# Side-chain substitutions in a minibinder against a STAS/SEC14 domain protein

The target is a STAS/SEC14 domain-containing protein from Flavobacteriaceae, and the sequence used may represent one domain of it. The site consists of one face of a helix and an adjacent serine-rich loop that leads into another helical segment. The binder is a 63-residue minibinder with three helices. All structures and outcomes described here are computed predictions, not laboratory measurements.

Target sequence: MKVVESSLFTHVVSSYSIVNGTVYFFENYYILEMTEGANVTFDNSRDLLELVNKHYGENQQFGIISNRVNSYSSNILDSDKFILHHKNAVGKAVVTYSKNSSINFELESHFCKLNKKEFNSLYEAIHWIEDLLNINRKTAV

Starting binder sequence: NKKEKIKEIMEFFSKFLEHKEKGVDIEKFKGGDYQVYNLFKQLLEKYSPEEIKKILEEILEKL

Structure prediction before any mutation:
């Protein structure tokens, strides 16, 4: 289910067209939907990284949701570079709709040290991200 | 289920190597198979086929 086809669309703070797809910003998380056949790299994701920094800055914790409604690839070896620009990310939820996207998630998860979880529902992914944001001990005291 | 997914990745890798030896253009395979094959193409830029097989076997052993 795409964000624009969901009840979530009325709650989007802002949305942007980026080189590799569309990003939807919410108050405490963002949702990515890549275009069919995109080849995502660190170098071609600078537009996304600038927007993430603009919306959350260096001090706000946020969640990441990858809504894999399309088939695309990412440079699995770029994960360390992405992590350096997502220091305040509490986790990454990945929503898959196909066997091959689920297979990609399993391989990717072994190269990425960010807290990651796979879902078949966008709403379950959001619930998990919201739970991480509410129980993250970095915000205590 | 995770063990089954890793075993499928190993099968895809064997098939990918076979296609590469035959000169099959993987960019013609849009959709799911392209997604997996492109990951192997990226790994081969840094690792040998034997190293990738060992990485996959180590992942399977940890599950």
């Amino acid at each position: 289910m795409k964000v624009v086809e969901s009840s979530l669309f009325t709650h989007v703070v802002s949305s942007y067209s980026i080189v590799n797809g569309t990003v939807y910003f919410f108050e405490n998380y963002y949702i990515l939907e890549m275009t069919e056949g995109a080849n995502v790299t660190f170098d071609n994701s600078r537009d996304l990284l600038e927007l993430v920094n603009k919306h959350y800055g260096e001090n706000q914790q946020f969640g990441i949701i990858s809504n894999r409604v399309n088939s695309y690839s990412s440079n699995i070896l770029d994960s360390d570079k992405f992590i350096l620009h997502h220091k305040n990310a509490v986790g990454k939820a990945v929503v898959t709709y196909s066997k091959n996207s689920s297979i990609n998630f399993e391989l990717e998860s072994h190269f990425c040290k960010l807290n990651k979880k796979e879902f078949n529902s966008l709403y379950e992914a959001i619930h998990w991200i919201e739970d991480l944001l509410n129980i993250n001990r970095k915000t205590a005291v | 289920n995770k063990k089954e997914k890793i075993k499928e990745i190993m099968e895809f890798f064997s098939k990918f190597l076979e296609h590469k030896e035959k000169g099959v253009d993987i960019e013609k395979f849009k959709g799911g198979d392209y997604q997996v094959y492109n990951l192997f193409k990226q790994l081969l830029e840094k690792y040998s086929p034997e190293e990738i097989k060992k990485i996959l076997e180590e992942i399977l052993e940890k599950l």

Each step applies one or more substitutions to the parent, meaning the best design so far, and compares the result with it. Substitutions and numbered positions always belong to the binder.

## The face of the target helix and its surroundings

Step 1 substitutes K to L at position 5, in helix 1. The lysine hydrogen-bonds to target S102 and forms salt bridges with target E106 and E118. Predicted binding is essentially unchanged, and the parent is kept. L5 rests against target K99, S102 and I103, while binder K2 takes over the salt bridges, which may explain why the charge is not missed.

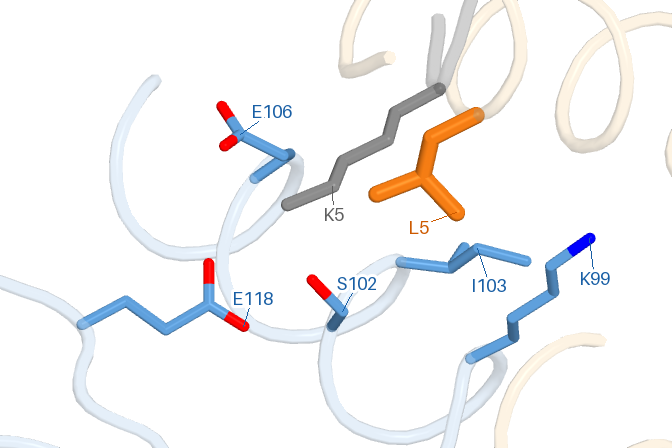
K to L at position 5 near target S102, I103, E106 and E118, with the old side chain gray, the new one orange and target residues blue. Dashes in these pictures mark polar contacts in a single prediction; only those that persist from model to model count as bonds in the text.

Step 2 combines I to Y at position 9, N to Q at 38 and L to Y at 43. I9 lies against target I103 and L107, N38 hydrogen-bonds to target S73, and L43 meets target I76 and F111. The variant is predicted to bind much more weakly and is dropped. It has no reliable pose, so its contacts cannot be read. Bulky tyrosines may crowd the hydrophobic surface, but no single substitution can be blamed.

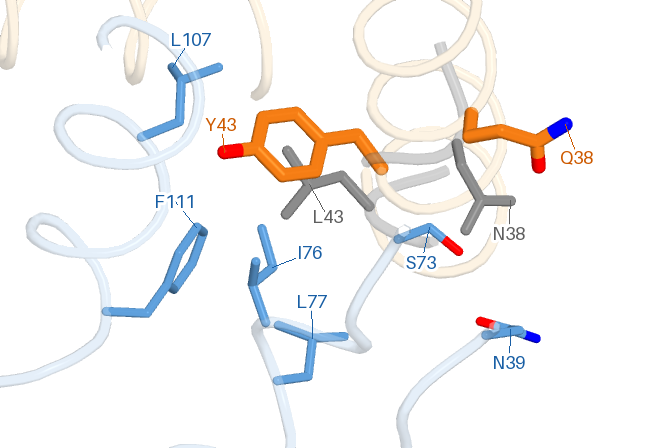
L to Y at position 43 and N to Q at 38, with target S73, I76, L107 and F111.

Step 3 changes L to I at position 56, in helix 3, where the leucine only grazes target L107. This design is predicted to bind more tightly and becomes the parent. I56 is just as peripheral, but binder V36, I55 and I59 gain contacts with target I103, H110 and L107, respectively. The effect is probably indirect, with the β-branched side chain adjusting how the binder's helices sit together.

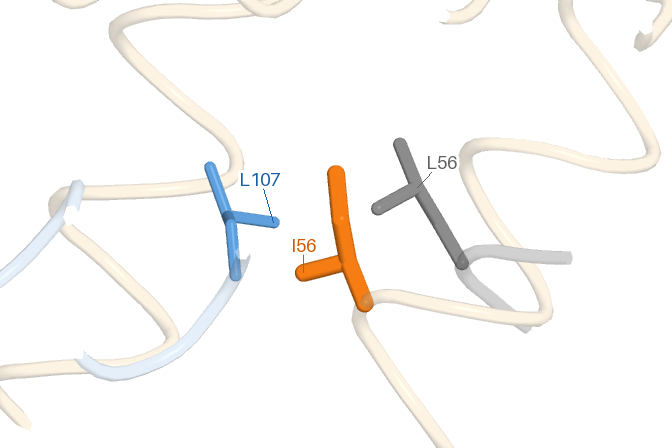
L to I at position 56 beside target L107.

Step 4 substitutes I to F at position 9, whose isoleucine covers target I103 and L107. Weaker binding is predicted, so isoleucine stays. F9 keeps those partners and also reaches target E106, while binder K5 loses its contact and salt bridge with that glutamate. The ring may be too large to fit without disturbing its neighbors.

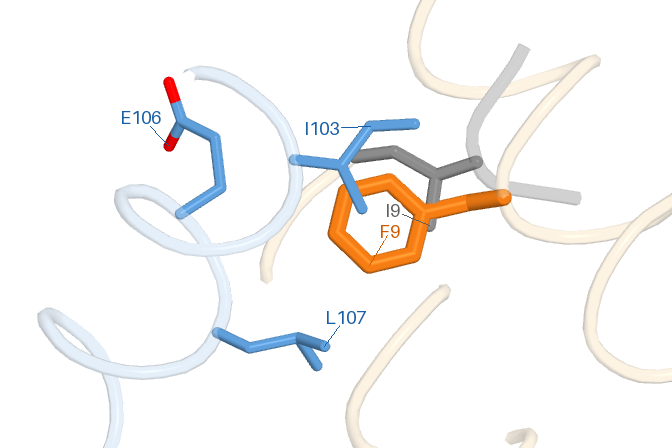
I to F at position 9, with target I103, E106 and L107.

Step 5 makes K to N at position 5, E to D at 8 and I to Y at 9. In the parent, K5 engages target S102, E106 and E118, E8 forms a salt bridge with target K99, and I9 contacts target I103 and L107. The combination is predicted to bind more weakly and is discarded. N5 makes only glancing contact, though binder K2 again picks up the glutamates, and D8 preserves its salt bridge. Y9 retains the isoleucine's partners, but binder F40 loses target L107. Aromatic crowding would agree with step 4, although it is not isolated here.

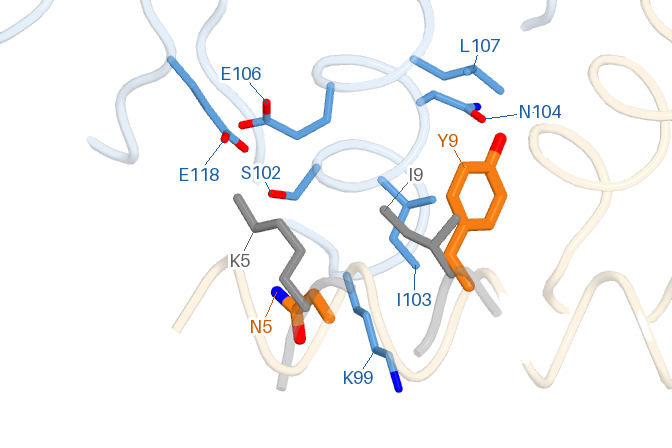
K to N at position 5 and I to Y at 9, with target S102, I103, E106, L107 and E118.

## The target loop and the end of the helix

Step 6 combines Q to E at position 42, Y to H at 47 and I to V at 55. Q42 hydrogen-bonds to the backbone of target S74 and I76. Y47 and I55 both lie against target F111, and I55 also meets target H110. Predicted binding is far weaker, and the parent stands. No dependable pose emerges. Glutamate lacks glutamine's amide hydrogen-bond donor, and the smaller residues would cover less of target F111, so several causes are plausible.

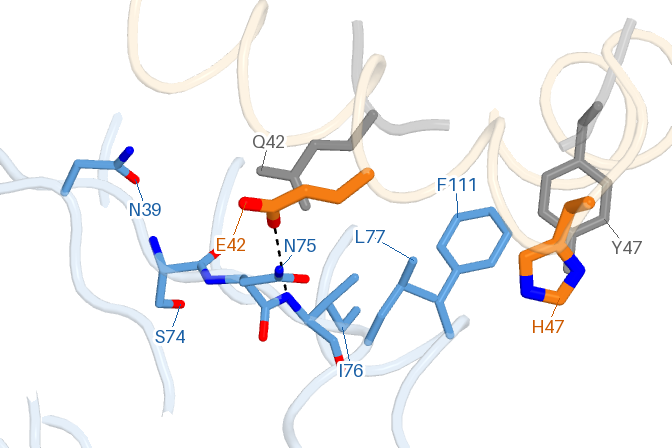
Q to E at position 42 and Y to H at 47, with target S74, I76 and F111.

Step 7 introduces Y to H at position 34, K to P at 46 and K to S at 62. Y34 brushes target N39 and S73, K46 rests on target L77, and K62 lightly contacts target H110. This variant is predicted to bind much more weakly and is set aside. Its placement on the target is unresolved. Proline, which has no backbone NH, may disrupt helix 2, though it is not tested alone.

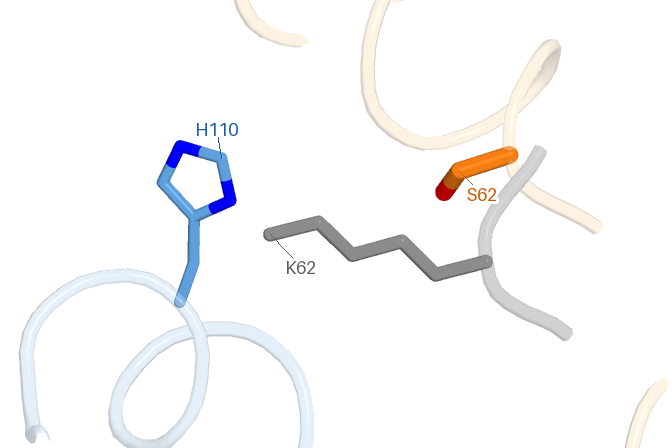
K to S at position 62 near target H110, with the variant superimposed on the parent's pose.

Step 8 alters helix 2 with Q to H at position 35, N to L at 38 and L to M at 39. Q35 touches target Y72, N38 hydrogen-bonds to target S73, and L39 lies across target I76, N104 and L107. Tighter binding is predicted, and all three substitutions carry forward. H35 spreads over target G37, S71, Y72 and S73, hydrogen-bonds to the backbone and side chain of that last serine, and uses its own backbone to bond to target N104. L38 makes little contact, while M39 keeps the leucine's partners and adds target E108. Fuller coverage of the loop and methionine's longer reach may both contribute.

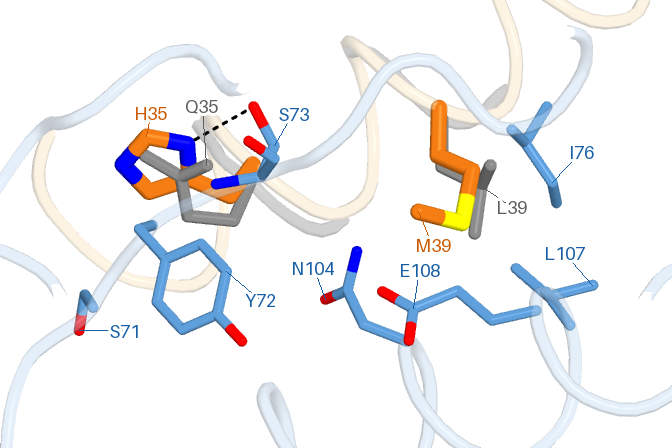
Q to H at position 35 and L to M at 39, with target S71, Y72, S73, I76, N104, L107 and E108.

## Between the target loop and helix

Step 9 makes N to S at position 1, I to L at 9 and V to A at 36. N1 has no persistent target contact, I9 now meets target I103 and E106, and V36 sits against target N100 and I103. The design is predicted to bind far more weakly and is not retained. S1 remains free, L9 contacts target I103 and L107, and A36 merely skims target N104. Binder D33 also loses its hydrogen bond to target N100. A gap left by the valine is a plausible contributor.

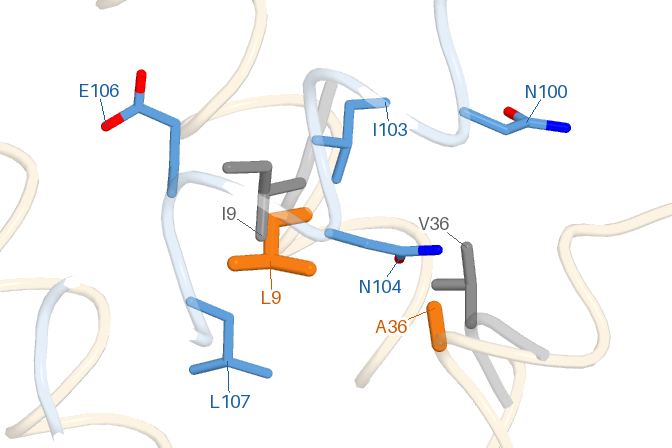
I to L at position 9 and V to A at 36, with target N100, I103, N104 and L107.

Step 10 combines I to L at position 9, F to L at 12 and H to Y at 35. I9 and F12 both touch target I103, and H35 covers the target loop and hydrogen-bonds to its S73. The result is predicted to bind more tightly and replaces the parent. L9 contacts target I103 and L107, and L12 stays on I103. Y35 gives up the hydrogen bonds to target S73 but still lies along S71 to S73 and keeps its backbone bond to target N104. Improved shape fit may outweigh the lost polar contacts, though this step cannot divide the credit.

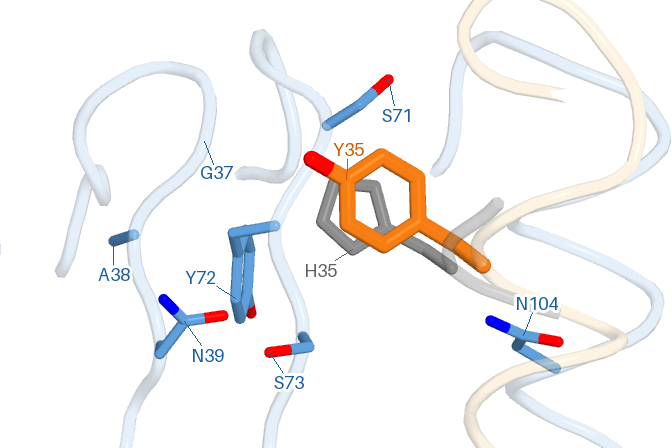
H to Y at position 35, with target S71, Y72, S73 and N104.

Step 11 introduces Y to A at position 35, I to V at 55 and E to P at 58. Y35 lines the target loop, I55 contacts target H110 and F111, and E58 just reaches target H110. Much weaker binding is predicted, and the variant is dropped. With no trustworthy pose, the explanation is tentative: the substitutions remove the ring from the loop, shorten a hydrophobic contact and put proline into helix 3.

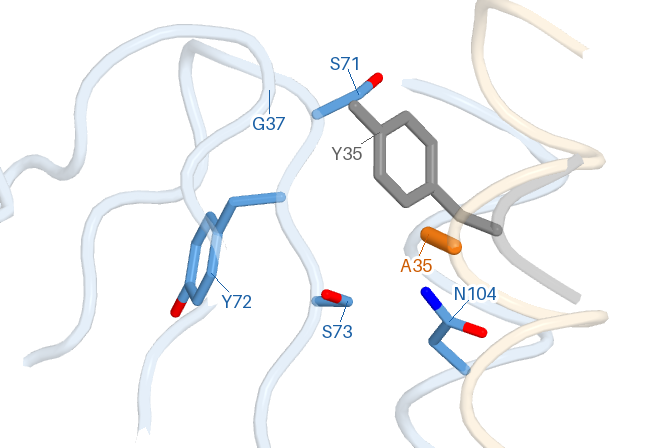
Y to A at position 35, with target S71, Y72, S73 and N104.

Step 12 substitutes Y to H at position 35 alone, replacing the ring that lies along target S71 to S73. The variant is predicted to bind more weakly, so tyrosine stays. H35 regains target G37 and a hydrogen bond to the backbone of target S73, but lacks the bond to target N104. Binder V36 loses target I103, and binder Q42 loses its bond to target S74. This comparison isolates a preference for tyrosine, perhaps because the larger ring seats helix 2 better.

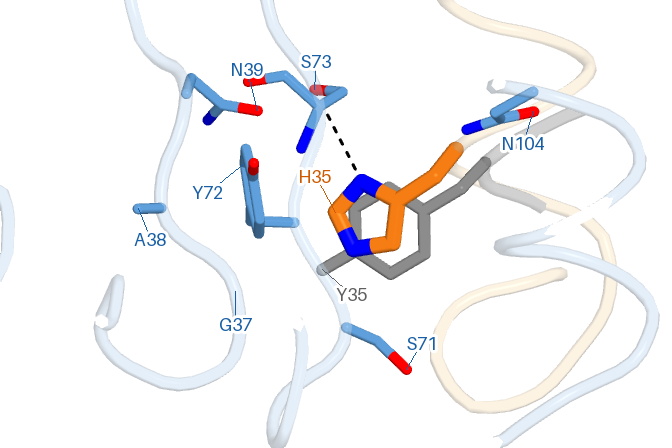
Y to H at position 35, with target G37, S71, Y72, S73 and N104.

Step 13 changes only V to A at position 36, where valine contacts target N100 and I103. Predicted binding weakens, and valine is kept. A36 scarcely reaches the target, and the hydrogen bonds from binder D33 to target N100 and from binder Y35 to target N104 disappear. Valine's bulk probably supports these neighboring bonds. The loss is smaller than in step 9, which has a different parent and additional substitutions.

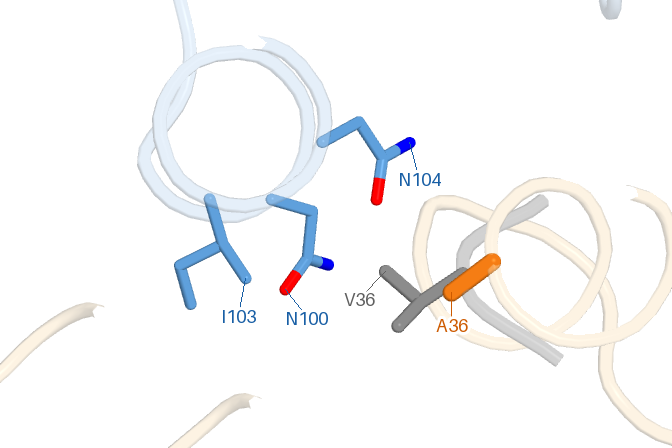
V to A at position 36, with target N100, I103 and N104.

## Binder helices 1 and 3 along the target helix

Step 14 reverses a charge with E to K at position 8. The glutamate touches target I103 and forms a salt bridge with target K99. The variant is predicted to bind about as tightly as the parent, which is kept. K8 retains only the I103 contact. The salt bridge seems to contribute little, as is common for pairs exposed to water.

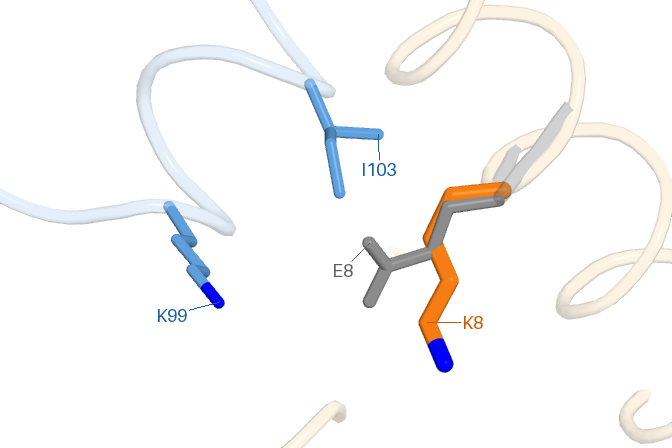
E to K at position 8, with target K99 and I103.

Step 15 combines L to H at position 9, Y to F at 47 and I to P at 55. L9 covers target I103 and L107, Y47 meets target F111, and I55 meets target H110 and F111. Binding is predicted to be far weaker, and none of these is adopted. The complex has no well-defined pose. A polar ring on the hydrophobic patch and a helical proline are likelier causes than the lost hydroxyl, but their effects are not separated.

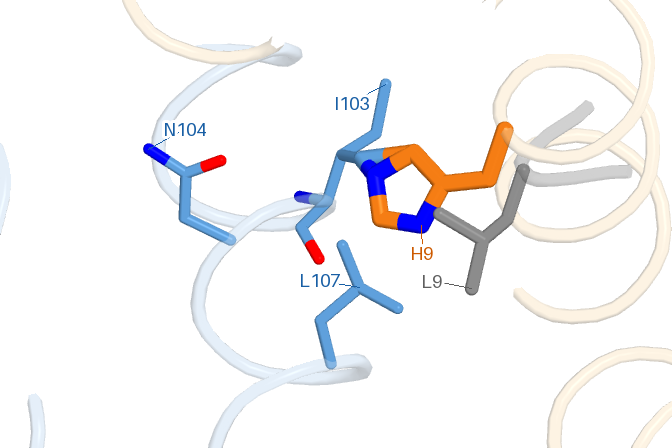
L to H at position 9, with target I103, N104 and L107.

Step 16 substitutes I to M at position 59, where isoleucine rests against target L107 and H110. This design is predicted to bind more tightly and becomes the parent. M59 keeps those contacts and extends to target E106, which binder I6 no longer touches. The longer, flexible side chain probably follows the surface of the target helix more closely.

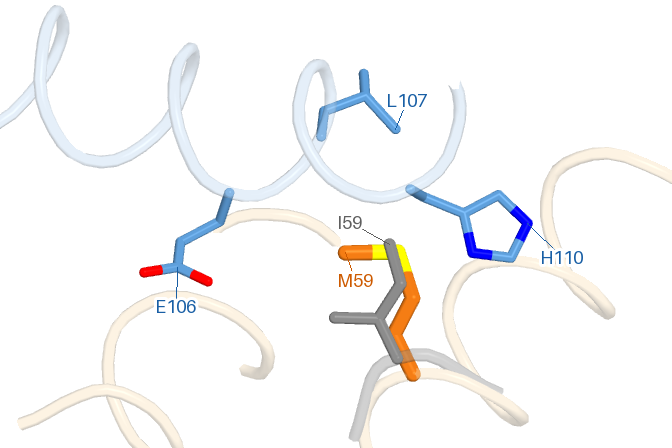
I to M at position 59, with target E106, L107 and H110.

Step 17 changes M to E at position 10, a helix 1 residue with no lasting target contact. Predicted binding is about the same, and methionine is retained. E10 also stays clear of the target, which likely explains the indifference.

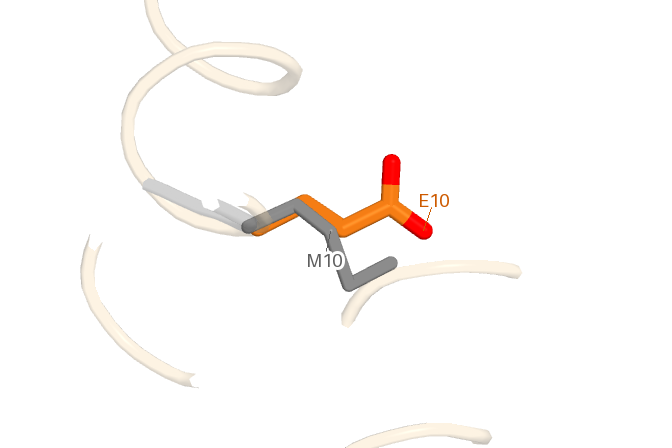
M to E at position 10, with no target residue near enough to show.

## The resulting interface

The best design is the one from step 16. It carries L9, L12, Y35, L38, M39, I56 and M59 in place of the starting residues. It is predicted to bind much more tightly than the starting binder, with a well-defined modelled interface.

Final binder sequence: NKKEKIKELMELFSKFLEHKEKGVDIEKFKGGDYYVYLMFKQLLEKYSPEEIKKIIEEMLEKL

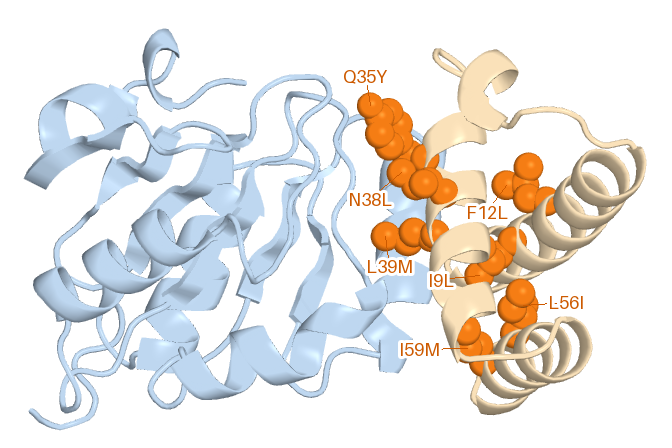
The final complex, with the target pale blue, the binder pale orange and side chains that differ from the start shown as orange spheres.

The predictions favor aliphatic coverage of the hydrophobic surface formed by target I103, L107, F111 and I76. Binder position 9 suits leucine or isoleucine, position 36 needs more bulk than alanine, and position 59 prefers methionine to isoleucine. Binder L12, M39, F40, L43, Y47 and I55 complete this surface, though their individual contributions are not isolated. Just behind it, isoleucine is favored over leucine at position 56.

Along the target loop, the predictions favor tyrosine over histidine at position 35. The best design also keeps hydrogen bonds from binder Q42 to the backbone of target S74 and I76, and from binder G32 and D33 to target N100. The charges at positions 5 and 8 appear individually replaceable, with binder K2 able to stand in for K5.

The predictions argue against an aromatic ring at position 9 and against shrinking position 36. Helical prolines, and trimming the side chains around target F111, also look best avoided, although these changes appear only in combination with others.